# Reshaping a minibinder against an Acidiferrobacter hemerythrin protein

A tryptophan stands out in the target site on the hemerythrin HHE cation-binding protein from Acidiferrobacter. It projects from a helix, with a glutamine, arginines and partly hydrophobic loops nearby. All structures and binding changes described here are computational predictions, not experimental observations.

Target sequence: MRIGEKGERGGPGFDDPLGLLAACHERIQGHCATLVRLAAHVRIHGGDGEARVAAARVHHYFAQAGRWHHEDEERDLAPLLGHHGDPALTALVARLMTEHRALEQAYASLEPVLRALPAAPGDVPIEPYVSLMRAHMAAENTMLLPRARALLAPSEITALGRAMAARRGVTIPGP

Starting minibinder (65 residues): MKDLKELKNLKLTGSRGSINSSDFKPVKETDDEYILQRGMVELFYDKEKDVLSADVDGFEFELKE

Predicted structure:
Amino acid sequence: MRIGEKGERGGPGFDDPLGLLAACHERIQGHCATLVRLAAHVRIHGGDGEARVAAARVHHYFAQAGRWHHEDEERDLAPLLGHHGDPALTALVARLMTEHRALEQAYASLEPVLRALPAAPGDVPIEPYVSLMRAHMAAENTMLLPRARALLAPSEITALGRAMAARRGVTIPGP
Amino acid sequence: MKDLKELKNLKLTGSRGSINSSDFKPVKETDDEYILQRGMVELFYDKEKDVLSADVDGFEFELKE
């Protein structure tokens, strides 16, 4: 009922949690692009002030919002999808959760370098992480999220949004 | 301008909900600001403007006067 709905949304909120997950992927893409530029910069100029600022910004994002993103998918979205009993979807979810662990391992190798960039020109080992993250997000954007949108009931969408807000310490306005 | 005691138990609001300032601990102070933290969430207090704000996953929250 359009008359009783609240006005326009300025973008995805916790009432559109799948949209929020997709929006998070756009932010992650931006940070991956920053990592590529950072590696190119450090190869030529080393870990100077500009490089350290960029590295700190990327690290801060993945230490906070990046972790929330994976937890949203693992702790809330995946169990909801699993209740529907679709074998192909269950297999997709299992693959994506395995990729989260691989991403964690790849980031664990990258993180110390981001936190302490060598002053001398050299390589920053971003490619294992960036390559895996981009492929992972592509699979989520093209396969997982569309299936979730088609499959989840409104009550499941509401539950997902409430869980995501709670994870962030946000109190959602009442209905 | 508020001191640290006055920053407790306030409600920051944004388009997507609200955050309570309880249990945040100060982690940095400069001439211009306090930065407080609870878990992974940070609050920023601008001393000159008397504005308490947060950015949580890109969502902005602010104490409204």
């Amino acid at each position: 009922m359009r008359i009783g709905e609240k006005g326009e949304r300025g973008g995805p909120g916790f009432d559109d949690p799948l949209g929020l997950l997709a929006a998070c992927h756009e932010r992650i893409q931006g940070h991956c692009a920053t990592l590529v530029r950072l590696a190119a910069h450090v190869r030529i100029h080393g870990g100077d002030g500009e490089a350290r600022v960029a590295a700190a910004r990327v690290h801060h994002y993945f230490a906070q919002a990046g972790r929330w993103h994976h937890e949203d998918e693992e702790r809330d979205l995946a169990p909801l999808l699993g209740h529907h009993g679709d074998p192909a979807l269950t297999a997709l979810v299992a693959r994506l959760m395995t990729e989260h662990r691989a991403l964690e391992q790849a980031y664990a190798s990258l993180e110390p370098v981001l936190r302490a960039l060598p002053a001398a020109p050299g390589d920053v080992p971003i490619e294992p992480y960036v390559s895996l993250m981009r492929a992972h997000m592509a699979a989520e954007n093209t396969m997982l999220l569309p299936r979730a949108r088609a499959l989840l009931a409104p009550s499941e969408i509401t539950a997902l949004g409430r869980a995501m807000a709670a994870r962030r310490g946000v109190t959602i306005p009442g209905p | 301008m508020k001191d640290l005691k006055e920053l407790k138990n306030l409600k920051l609001t944004g388009s997507r909900g609200s955050i309570n300032s309880s249990d945040f601990k100060p982690v940095k102070e400069t001439d211009d600001e306090y930065i407080l933290q609870r878990g992974m969430v940070e609050l920023f207090y601008d001393k000159e403007k008397d504005v308490l704000s947060a950015d949580v996953d890109g969502f902005e929250f602010e104490l409204k006067e």

Initially, binder M40, V41, V56 and D57 surround that tryptophan, target W68, while binder S18 makes a backbone-to-backbone hydrogen bond with target T171. Each round mutates the baseline, meaning the best design so far. Mutations always refer to the binder.

## Round 1: D57P

D57, in a loop, lies against target W68, forms a salt bridge with target R168 and hydrogen-bonds through its backbone to target R27.

The variant ranks far worse and is dropped. No reliable pose emerges, plausibly because proline removes the negative charge and constrains the loop.

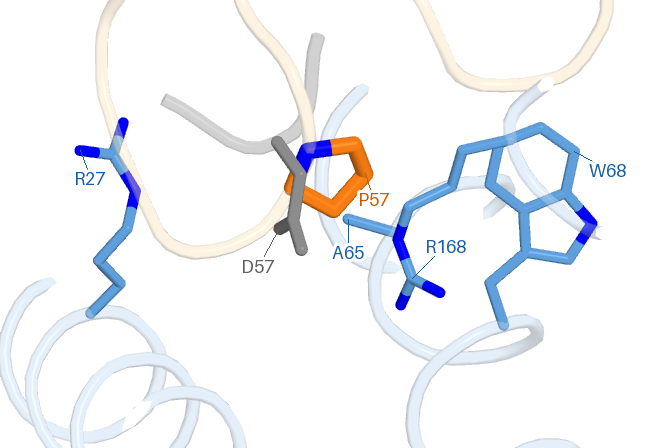
D57P near target R27, W68 and R168, with the old side chain gray, the new one orange and target residues blue. Throughout, dashed lines are the polar contacts of just the one model drawn; a bond that most other predictions lack is treated as absent in the text.

## Round 2: G17V and F59M

G17, on strand 2, grazes target V170, T171 and P173. F59, on strand 7, rests against target F14 and L20.

Predicted binding is essentially unchanged, so the baseline stays. The pose shifts: V17 meets target F14, M59 keeps the phenylalanine's partners, and binder R38 hydrogen-bonds to the backbone of target R168 and G169. Binder V41 and V56 leave target W68, and binder F61 leaves target V170, so gains and losses may cancel.

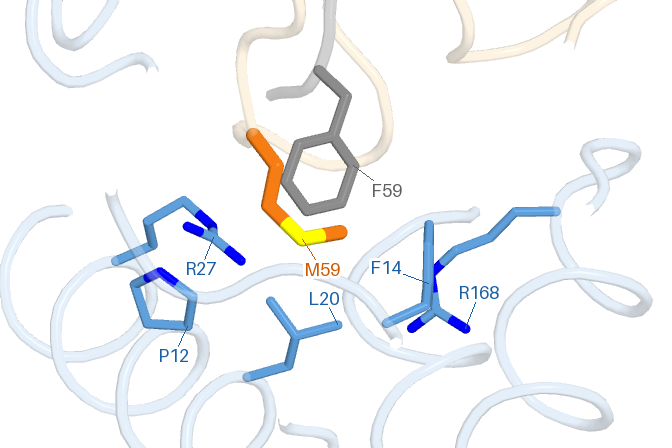
F59M with target F14, L20 and R27.

## Round 3: I19L and D57Q

I19, on strand 2, contacts target V170, and D57 pairs with target R168.

Predicted binding is much weaker, with no dependable pose, and both mutations are discarded. Glutamine cannot form a salt bridge, although leucine's different branching may also contribute.

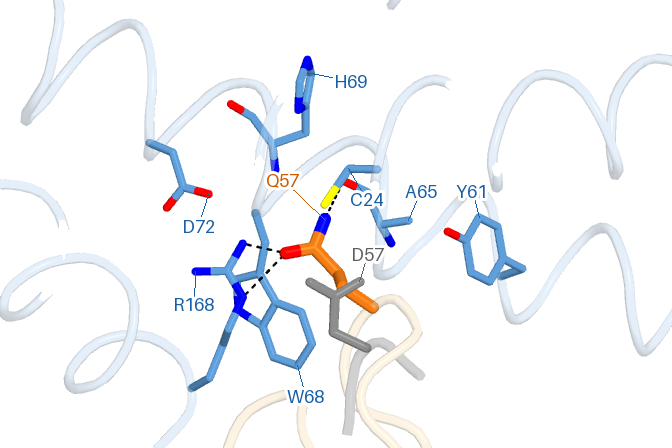
D57Q with target A65, W68 and R168.

## Round 4: V41I and A54L

V41, on strand 5, touches target W68. A54, on strand 6, has no consistent partner on the target.

The modelled interface deteriorates sharply, and the baseline stands. The binder cannot be placed with confidence. Both side chains grow, which might crowd the interface or the binder's own fold.

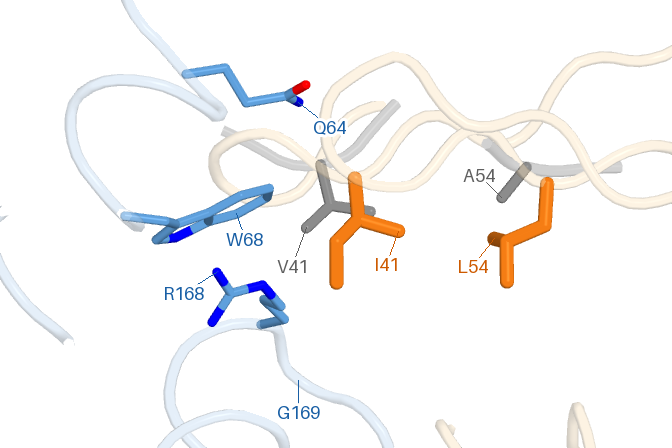
V41I and A54L laid onto the baseline pose, near target Q64, W68 and R168.

## Round 5: G17P

G17 brushes the target loop around T171, directly beside binder S18.

The mutant ranks far worse and is rejected, yielding no trustworthy pose. Since the variant containing V17 holds its own, proline's rigid backbone and missing amide hydrogen are likelier problems than bulk.

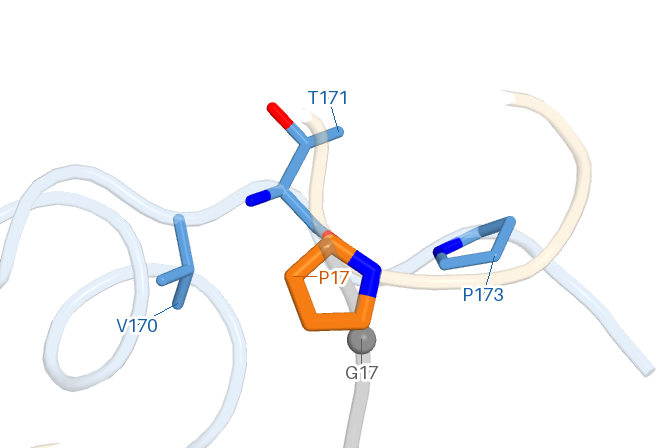
G17P beside target V170, T171 and P173.

## Round 6: F24Y and F59E

F24 sits in a loop without lasting target contact, while F59 covers target F14 and L20.

Predicted binding is stronger, and this variant becomes the baseline. Neither new side chain holds a steady contact. Binder R16 loses its hydrogen bond to target G11, settles against target L20 and approaches the like-charged target R27. The backbone of binder D57 gains a hydrogen bond to target Q64. A hydrophobic residue at 59 thus seems dispensable, and glutamate may suit the positive surroundings, but the two mutations cannot be separated.

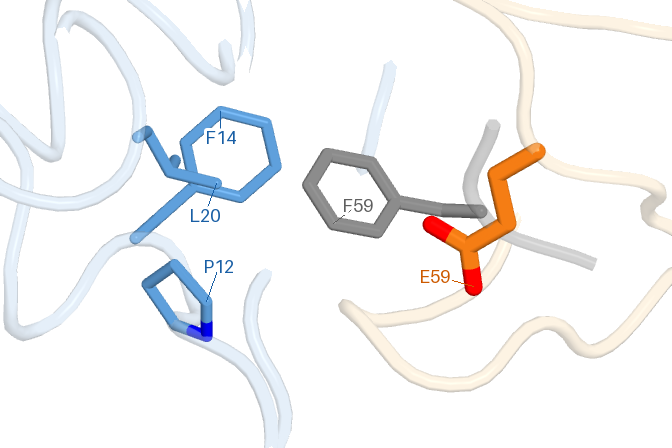
F59E with target P12, F14 and L20.

## Round 7: I19R and D57S

I19 now only skims target G169 and V170. D57 engages target Q64, W68 and R168.

The pair ranks far worse and is not kept. No convincing complex forms. Serine gives up the salt bridge and arginine adds positive charge near an arginine-rich site, so either could be responsible.

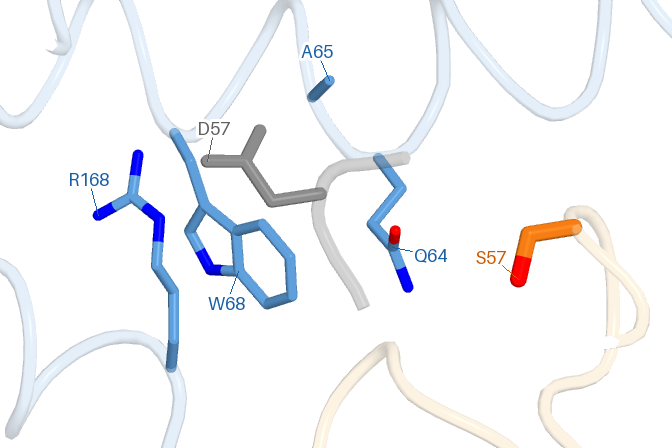
D57S laid onto the baseline pose, with target Q64, W68 and R168.

## Round 8: M40N and V41I

M40, in a loop, lies along target Q64, R67 and W68, with a backbone hydrogen bond to Q64. V41 also touches W68.

Predicted binding is weaker, leaving the baseline in place. N40 keeps the hydrogen bond and W68 but no longer lies along Q64 and R67. I41 reaches target R168 as well as W68, and binder D57 loses its bond to Q64. Short, polar asparagine probably covers this surface less well than methionine, though I41 may share the blame.

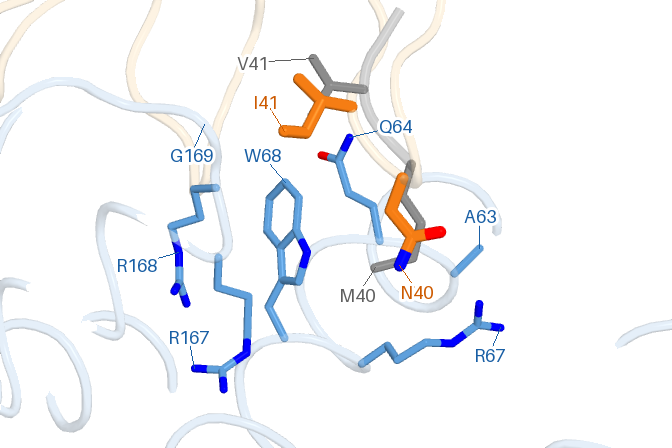
M40N and V41I with target Q64, R67, W68 and R168.

## Round 9: S15N and I19F

S15, in a loop, makes glancing contact with target E8, as I19 does with target G169 and V170.

The modelled interface deteriorates greatly, leaving no reliable pose, and neither mutation is retained. Such light contacts do not explain the loss, though an aromatic ring might disturb strand 2.

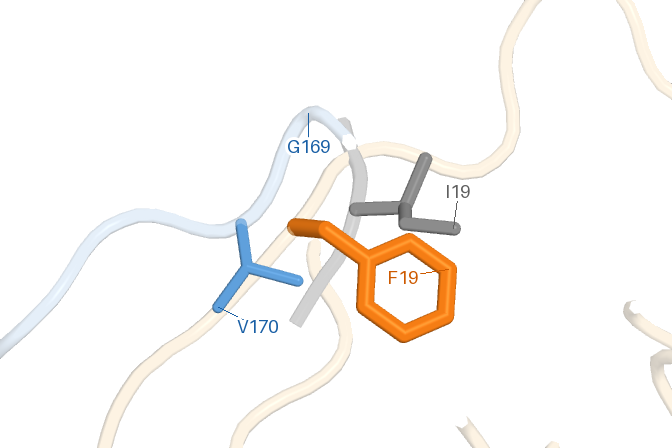
I19F beside target G169 and V170.

## Round 10: R16Y and R38D

R16, in a loop, leans on target F14 and L20 near R27. R38, on strand 4, lightly touches target A166 through G169.

Predicted binding is far weaker, and the baseline is unchanged. The pose becomes uncertain, although both mutations remove positive charge near target arginines. Tyrosine may fit poorly where flexible arginine lay, or aspartate may destabilize the strand.

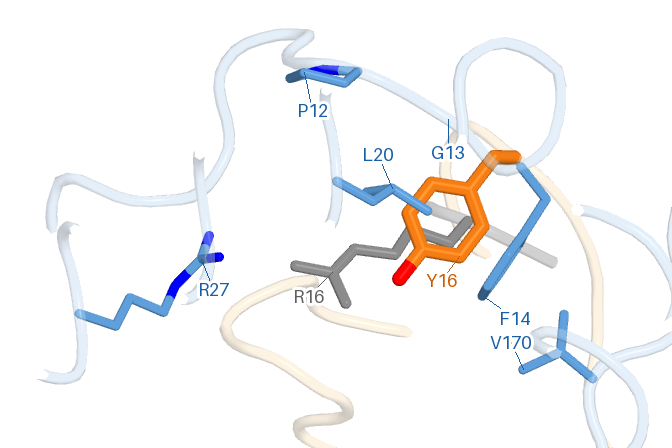
R16Y with target F14, L20 and R27.

## Round 11: F61Y

Binder F61, on strand 7, rests against target V170.

The modelled interface improves, and the mutation is carried forward. Binder Y61 keeps the V170 contact, while binder D57 loses its backbone bond to target Q64. The contacts do not explain the gain, but a hydroxyl may suit a partly exposed ring.

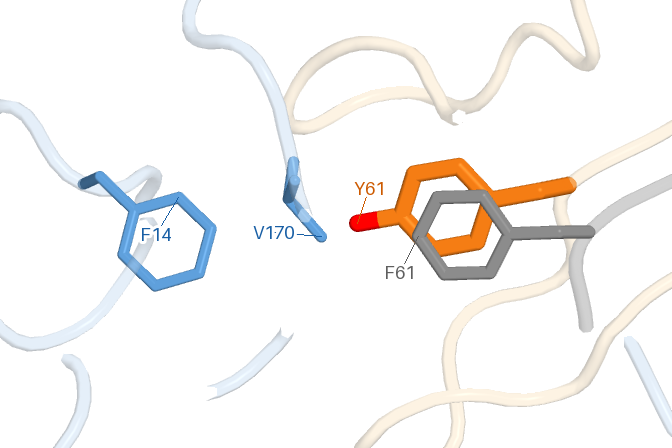
F61Y with target F14 and V170.

## Round 12: R16D and M40F

R16 touches target F14 and L20 and hydrogen-bonds to the backbone of target P12. M40 spans target Q64, R67 and W68.

This combination ranks far worse and is set aside, with no credible pose. Aspartate lacks arginine's reach and hydrogen-bond donors, while rigid phenylalanine may not follow the surface as methionine does.

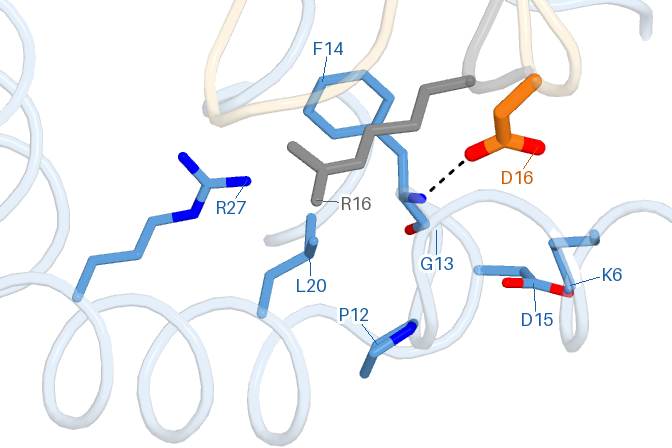
R16D with target P12, F14, L20 and R27.

## Round 13: D57E

D57 sits against target W68, with its salt bridge to target R168 and backbone bond to target R27.

Predicted binding is weaker, so aspartate stays. E57 preserves these interactions and additionally touches target A65. Charge alone therefore seems insufficient, and the longer side chain may fit less comfortably.

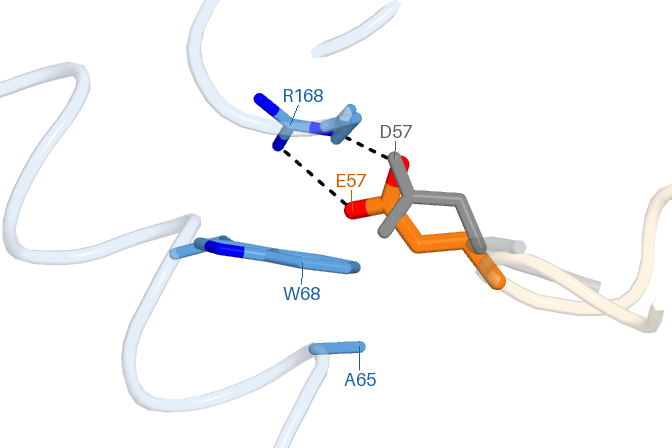
D57E with target A65, W68 and R168.

## Round 14: R38E and E42S

R38 grazes target G169. E42, on strand 5, initially hydrogen-bonds to target H60 but has no stable partner in the current baseline.

The variant ranks better and becomes the baseline. Neither new residue contacts the target consistently. However, the backbones of binder D55 and D57 gain hydrogen bonds to target Q64, and that of binder G58 to target R27, while binder I19 slips off target V170. Charge reversal near target R168 may help the binder settle, although R38D fares badly alongside R16Y, and S42 could also contribute.

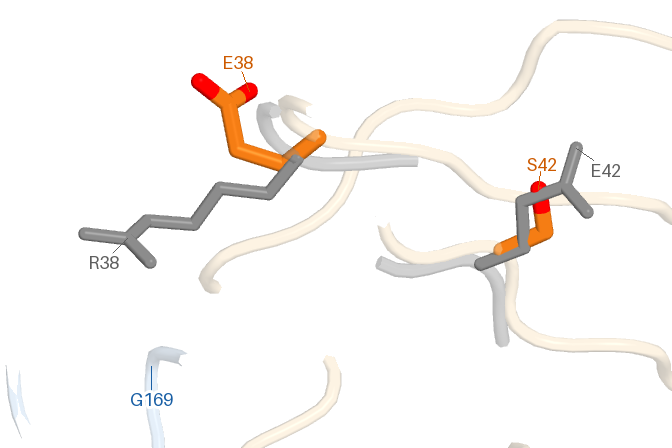
R38E and E42S, shown with target G169.

## Round 15: R16Q and D55S

R16 lies against target F14 and L20, close to R27. D55, on strand 6, hydrogen-bonds through its backbone to target Q64.

The modelled interface deteriorates markedly, and both mutations are dropped. Q16 keeps F14 and bonds to the backbone of target P12 but loses L20. S55 only brushes Q64, and binder G58 loses its bond to R27. These losses apparently outweigh any relief of repulsion between the arginines.

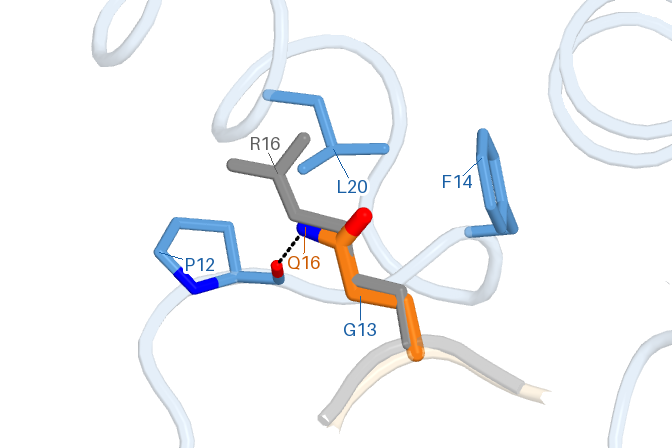
R16Q with target P12, F14 and L20.

## Round 16: I19M and G58M

I19 sits at the edge of target G169 and V170. G58, in a loop, makes a backbone hydrogen bond to target R27.

Predicted binding is much weaker, and the baseline holds. No dependable pose is found. The turn may need glycine's conformational freedom, though M19 cannot be excluded as the cause.

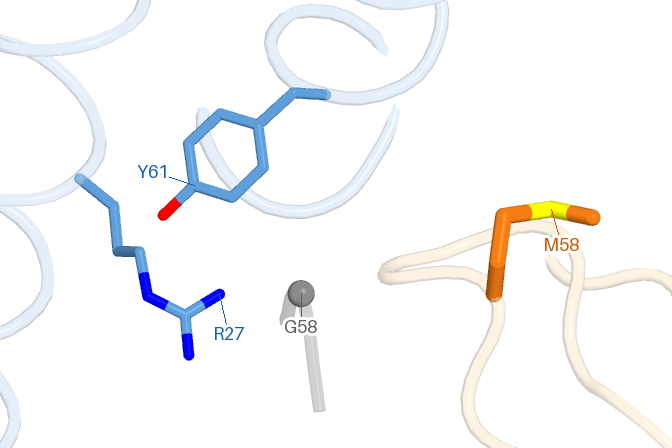
G58M laid onto the baseline pose, with target R27 and Y61.

## The final design and what the target favors

The best design, from round 14, carries F24Y, R38E, E42S, F59E and F61Y. It ranks far better than the start, and its interface is predicted with confidence.

Final sequence: MKDLKELKNLKLTGSRGSINSSDYKPVKETDDEYILQEGMVSLFYDKEKDVLSADVDGEEYELKE

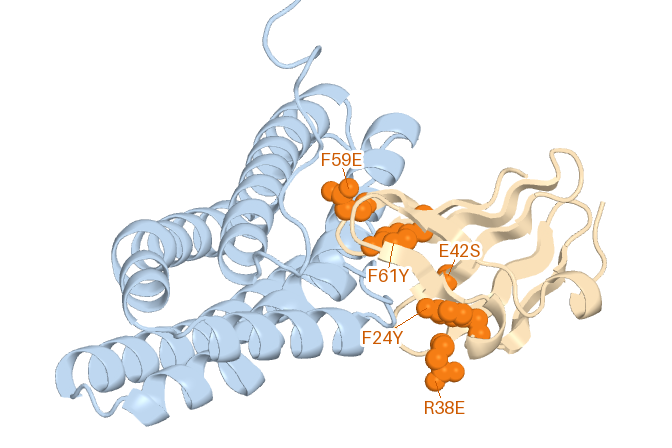
The final complex, with the target pale blue, the binder pale orange and side chains that differ from the start as orange spheres.

The predictions favor hydrophobic cover for target W68, supplied by a flexible methionine at binder position 40 and valines at 41 and 56. Position 57 is best served by aspartate, paired with target R168. Target Q64 and R27 hydrogen-bond to the binder backbone at positions 40, 55 and 57, and at 57 and 58, respectively. Binder E59 also forms a salt bridge with R27 in the final model.

Along the target's loops, the predictions favor a long arginine at binder 16 against target F14 and L20, backbone pairing of binder S18 with target T171, and tyrosine at binder 61 against target V170. They disfavor proline at 17 or 57, and lengthening or neutralizing D57. Every variant replacing binder R16, I19, M40 or G58 also ranks worse, but each carries a second mutation, so the case for preserving those residues is less certain.